# Side-chain swaps in a minibinder against ENY2

A lone tryptophan, set among leucines, lysines and arginines, marks the helical binding site on transcription and mRNA export factor ENY2 from Neocopepoda. All structures and outcomes below are model predictions, not measurements, and real binding may differ.

Target sequence: MSAAASSSTPGSSSSSGHAEVKSLLHQRLIESGEKERLKEHLKTRLVECGWRDQLKLSAKEIIRQKGLEHVKLDELIAEITPKGRATVPDAVKRELLARIKDFLAQQENI

Starting binder: NKEEKEEEKEKKKLAKELAKIGKKEIKEEIKKSGGSSSALEKLFTSFMQDFEKEVKKKKGKLNLEKIIDIIVDFLEVFFLFYFIYLPLLN

The 90-residue binder laid its third helix across target W51, while its first helix met target L73 and I77 and its second met target H26 and K35. Each mutant was built on and compared with the reference, the best design up to that point. All swaps were in the binder.

## 1. F47W and F83L

Binder F47 rested against target H26 and K35, and binder F83 against target V88 and K93. Predicted binding was essentially unchanged, so the reference stayed. The tryptophan touched only K35, while the leucine kept the old partners and added target L96, suggesting that position 83 need not be aromatic.

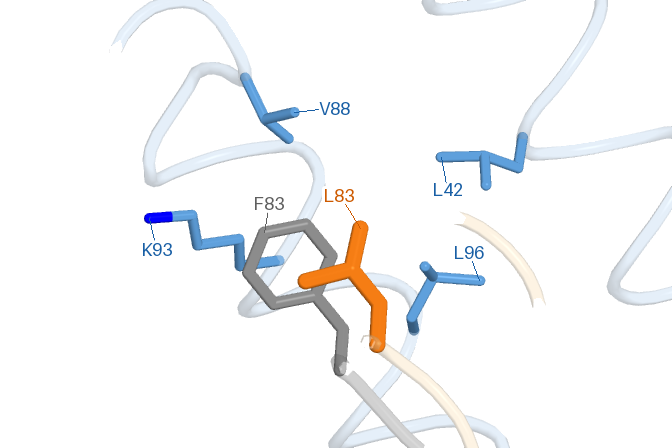
F83L beside target V88, K93 and L96, with the old side chain gray, the new one orange and target residues blue. The close-ups each come from a single predicted structure, whose polar contacts are dashed; the text follows the consensus of the predictions, so the two can differ.

## 2. L18Y and I21S

Binder L18 and I21 covered target L73 and I77, with I21 also touching target D74. Predicted binding was much weaker, and the pair was discarded. The mutant could not be placed reliably. A bulky tyrosine and a small polar serine probably suited this hydrophobic patch poorly, though either could have been responsible.

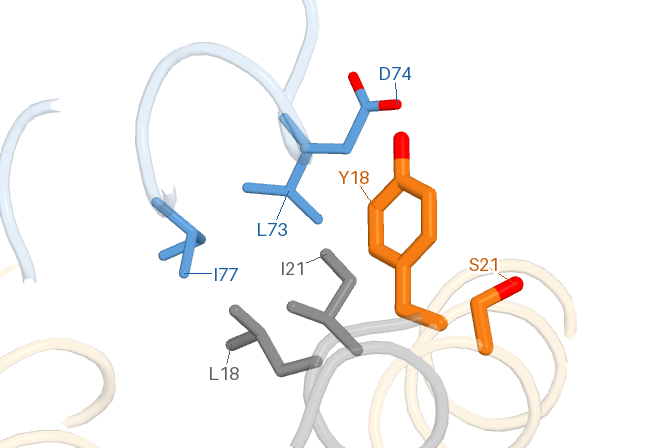
L18Y and I21S laid onto the earlier design's pose, near target L73, D74 and I77.

## 3. V72A

Binder V72 sat among target W51, R52, L55 and K56. The swap made little difference to predicted binding and was not kept. Alanine touched only R52, but binder L75 now reached target L55, which may have compensated.

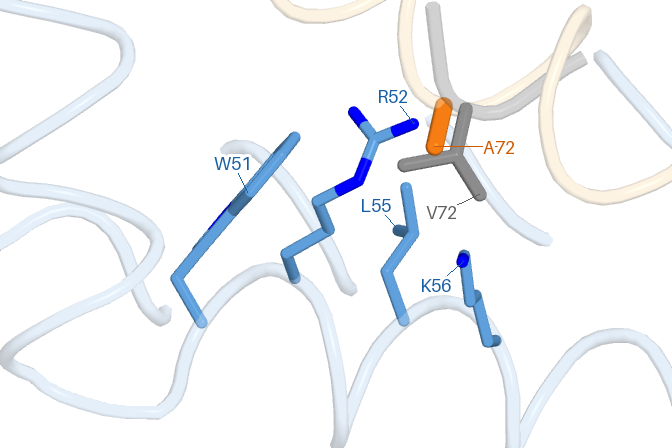
V72A with target W51, R52, L55 and K56.

## 4. F79W

Binder F79 lay against target W51, T81, G84 and R85. The mutant was set aside with far weaker predicted binding. Tryptophan retained only G84 and R85, and binder F74 lost target I77. The larger ring may have fitted badly and displaced the helix.

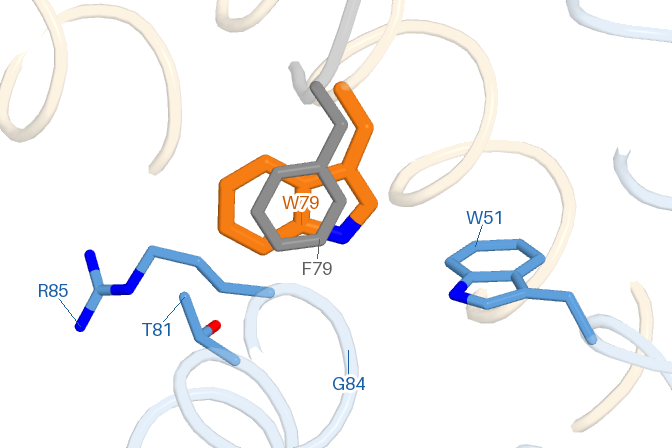
F79W with target W51, T81, G84 and R85.

## 5. L40A and D50S

Binder L40 touched target K22, and binder D50 formed a salt bridge with target K35. Predicted binding weakened, leaving the reference in place. Neither shorter side chain held a lasting contact, so lost packing, lost charge pairing or both could explain the decline.

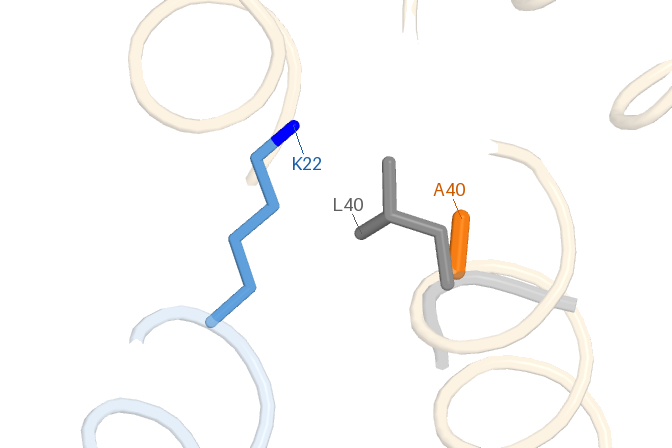
L40A near target K22.

## 6. F79Q

This swap replaced the binder phenylalanine lying against target W51, T81, G84 and R85. Predicted binding was stronger, and the mutant became the reference. Glutamine touched target W51 and V88, and binder Y82 gained a hydrogen bond to target R85. Together with F79W, this suggested that a slim, flexible side chain fitted here more easily than a ring.

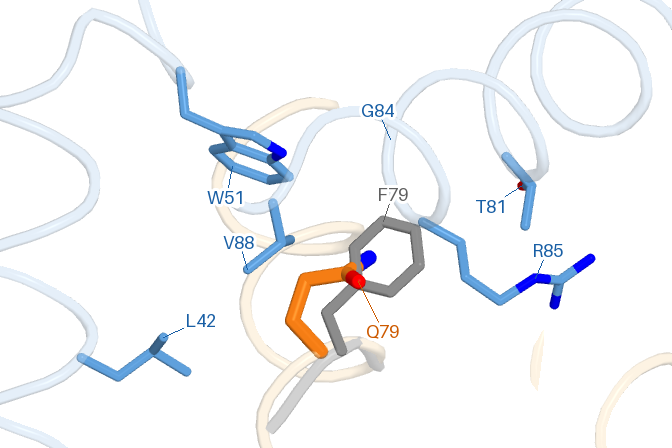
F79Q with target W51, T81, G84, R85 and V88.

## 7. K56Q

Binder K56, in the second helix, had no persistent contact with the target. Predicted binding held level, and the swap was not adopted. Glutamine also stayed out of the interface, so the lost charge probably mattered little.

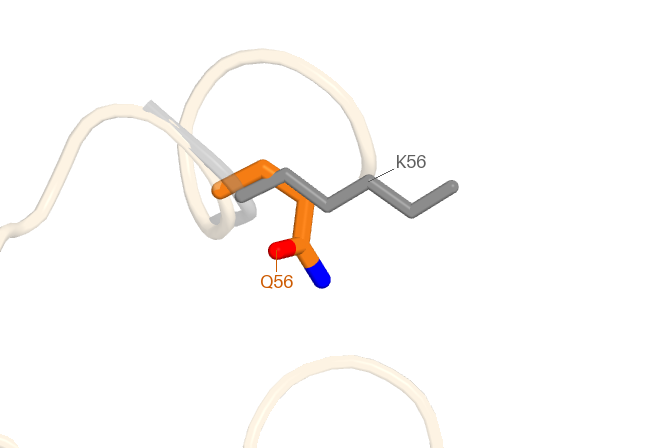
K56Q, with no target residue close enough to be drawn.

## 8. D73Q and L75D

Binder D73 paired with target R52, and binder L75 lay against target I80 and T81. The reference stood, as predicted binding became much weaker. No dependable arrangement of the complex emerged. The pair removed an acid from beside an arginine and put one into hydrophobic surroundings, and either could have been costly.

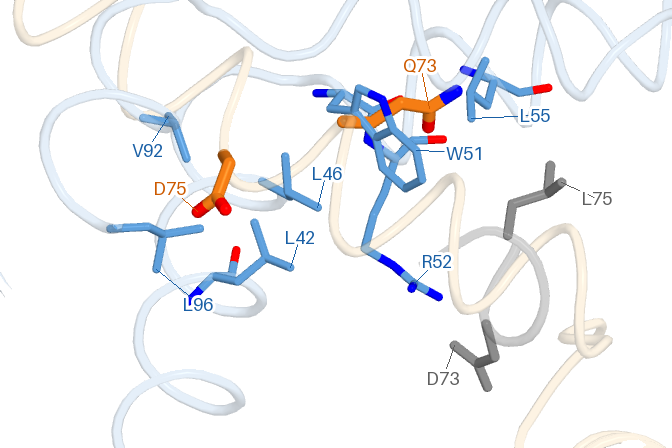
D73Q and L75D laid onto the earlier design's pose, near target L42, W51, R52 and L55.

## 9. Y82D

Binder Y82 leaned on target R85 and hydrogen-bonded to it. This swap left predicted binding far weaker and was rejected. The mutant's position on the target was uncertain. Although aspartate can pair with arginine, it probably lacked the reach and broad packing surface of tyrosine.

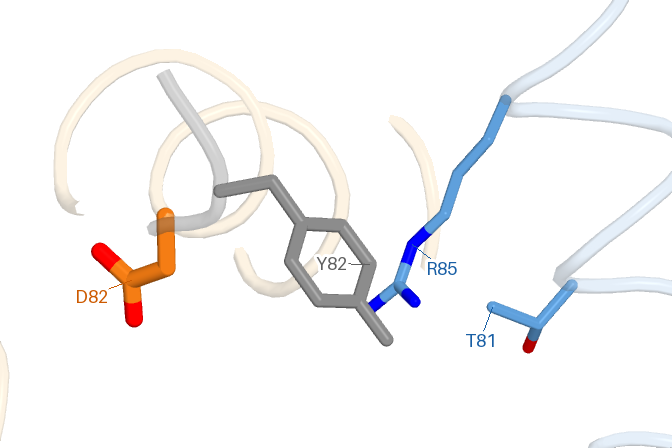
Y82D with target T81 and R85.

## 10. I68Q and D73I

Binder I68 nestled among target K56, A59, K60 and I63, while binder D73 bridged to target R52. Much weaker predicted binding ruled the pair out, and its placement was unreliable. As in mutant 8, the R52 salt bridge was removed along with a hydrophobic side chain, so the cost of each remained unknown.

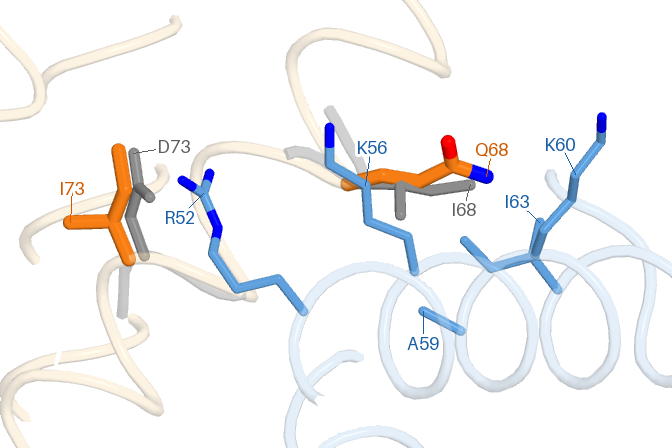
I68Q and D73I with target R52, K56, A59, K60 and I63.

## 11. E25I and E76S

Binder E25 grazed target I77, A78 and T81. Binder E76 touched target K43 and W51 and formed a salt bridge with target R52. Predicted binding was comparable, and neither swap was retained. Isoleucine only brushed I77, and serine kept just W51. This salt bridge seemed dispensable, perhaps because binder D69 and D73 also faced R52.

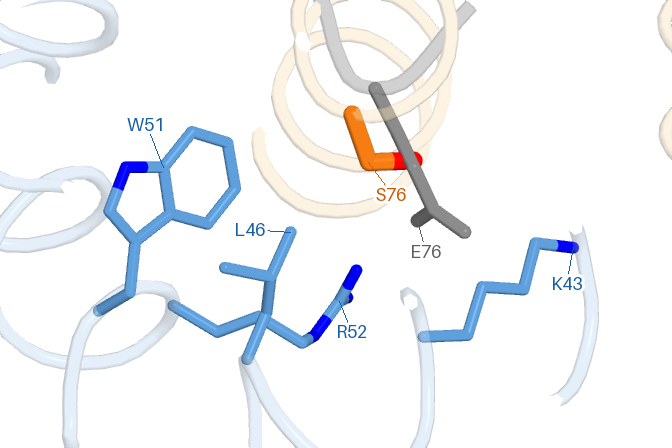
E76S with target K43, L46, W51 and R52.

## 12. I21V and V72I

Binder I21 contacted target L73, D74 and I77, and binder V72 contacted target R52, L55 and K56. The pair gave weaker predicted binding and was dropped. Isoleucine at 72 added target W51, but valine at 21 kept only I77, and binder L18 lost target L73. Thinner cover of that patch or crowding at 72 could have been the cause.

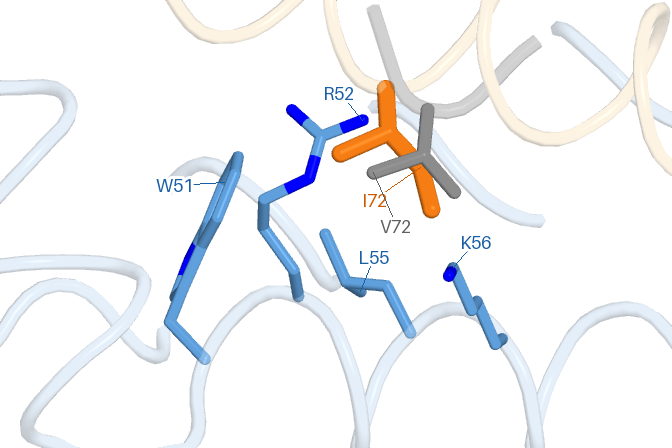
V72I with target W51, R52, L55 and K56.

## 13. E17D and E25H

Binder E17 rested on target L73, while binder E25 skimmed target I77, A78 and T81. With no appreciable change in predicted binding, the reference remained. Aspartate scarcely reached L73 and histidine made no stable contact, so both positions appeared peripheral. The hydrogen bond from binder Y82 to target R85 also disappeared without evident cost.

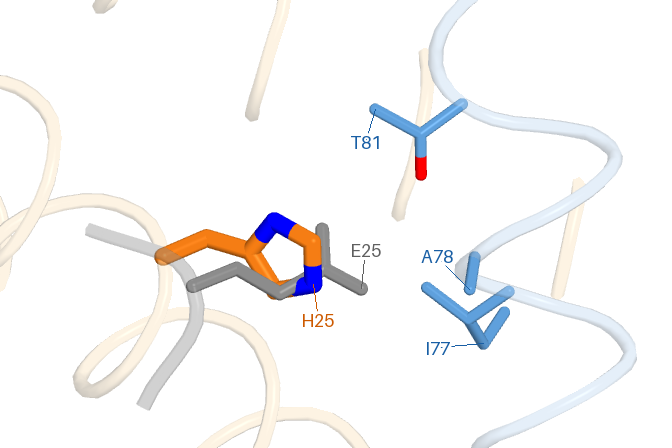
E25H near target I77, A78 and T81.

## 14. F47W

In this reference, binder F47 touched only target K35. Predicted binding was weaker, and the swap was not carried forward. Tryptophan still touched K35, but binder V72 lost target L55 and K56, and binder Q79 lost target W51. The larger ring may have shifted the binder. Its neutral showing in mutant 1 came with F83L and before F79Q, so context probably mattered.

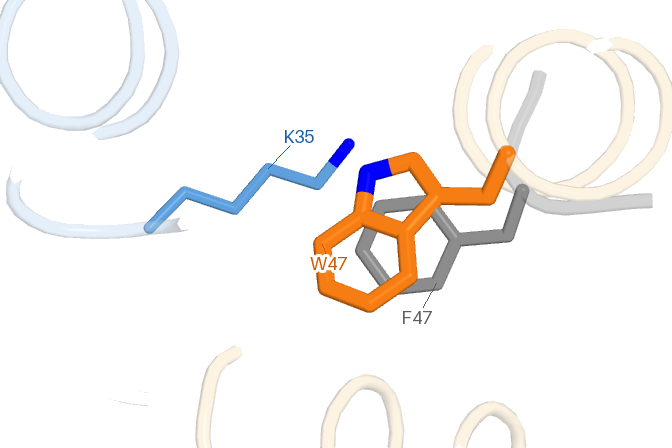
F47W beside target K35.

## 15. F47Y and K61P

Binder F47 lay against target K35, and binder K61 sat in a loop with no regular target contact. Predicted binding grew stronger, making this mutant the reference. Tyrosine reached target K39 as well as K35, and binder S46 gained a backbone hydrogen bond with K35. Proline stayed out of the interface. A polar-tipped ring may suit the lysines, and proline may stiffen the loop, but neither swap was tried alone.

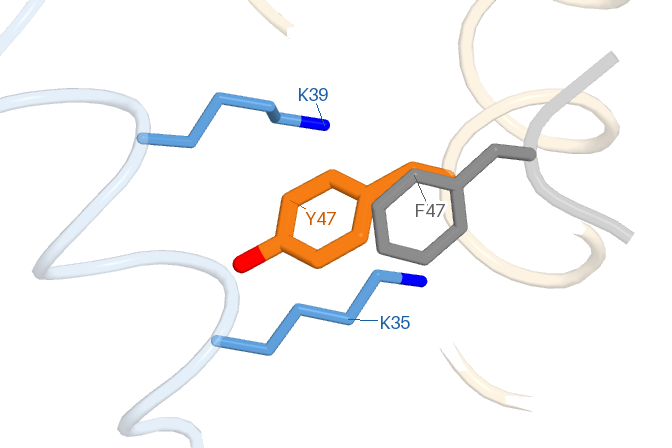
F47Y with target K35 and K39.

## 16. L14I

Binder L14 touched target L73. Predicted binding stayed about the same, and leucine was retained. Isoleucine made only glancing contact with L73, suggesting that close packing from this position added little.

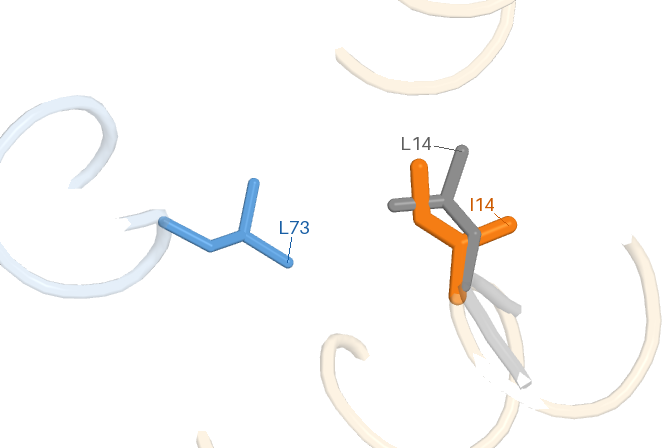
L14I beside target L73.

## The final design and what the predictions favor

The best design overall was mutant 15, carrying F47Y, K61P and F79Q. Its interface was modelled with confidence, and its predicted binding was much stronger than that of the starting binder.

Final binder: NKEEKEEEKEKKKLAKELAKIGKKEIKEEIKKSGGSSSALEKLFTSYMQDFEKEVKKKKGPLNLEKIIDIIVDFLEVFQLFYFIYLPLLN

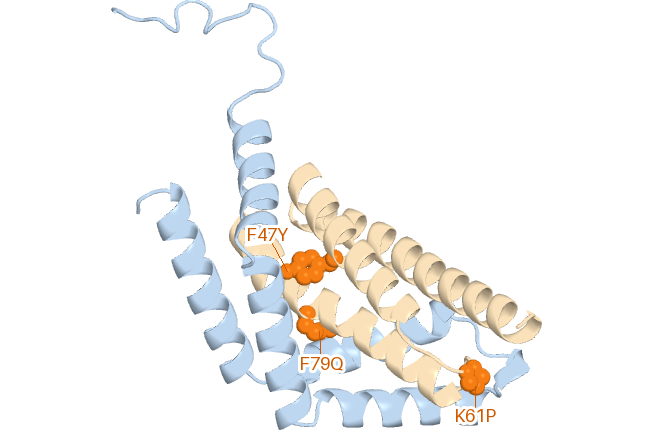
The final complex, with the target pale blue, the binder pale orange and side chains that differ from the start as orange spheres.

The predictions favored a hydrophobic third helix edged with acids. Binder I68 covered target A59 and I63, binder L75 covered target I80, and binder D69 and D73 paired with target R52. Binder L80, I84, Y85 and L88, never varied, covered a hydrophobic surface including target L38, L97 and I100. On the flanks, the preferred design kept aliphatic L18 and I21 over target L73, with Y47 and acidic D50 facing target K35 and K39.

The clearest preferences, each from a single swap, were for slim glutamine at binder position 79 beside target W51, for tyrosine over aspartate at 82 against target R85, and against tryptophan at 79 or, in the F79Q background, at 47. Paired swaps also argued, less specifically, against polar replacements at binder 18, 21, 68 and 75, and against removing the acids at 50 and 73. Binder positions 14, 17, 25, 56, 76 and 83 tolerated the swaps tried, and position 72 accepted alanine.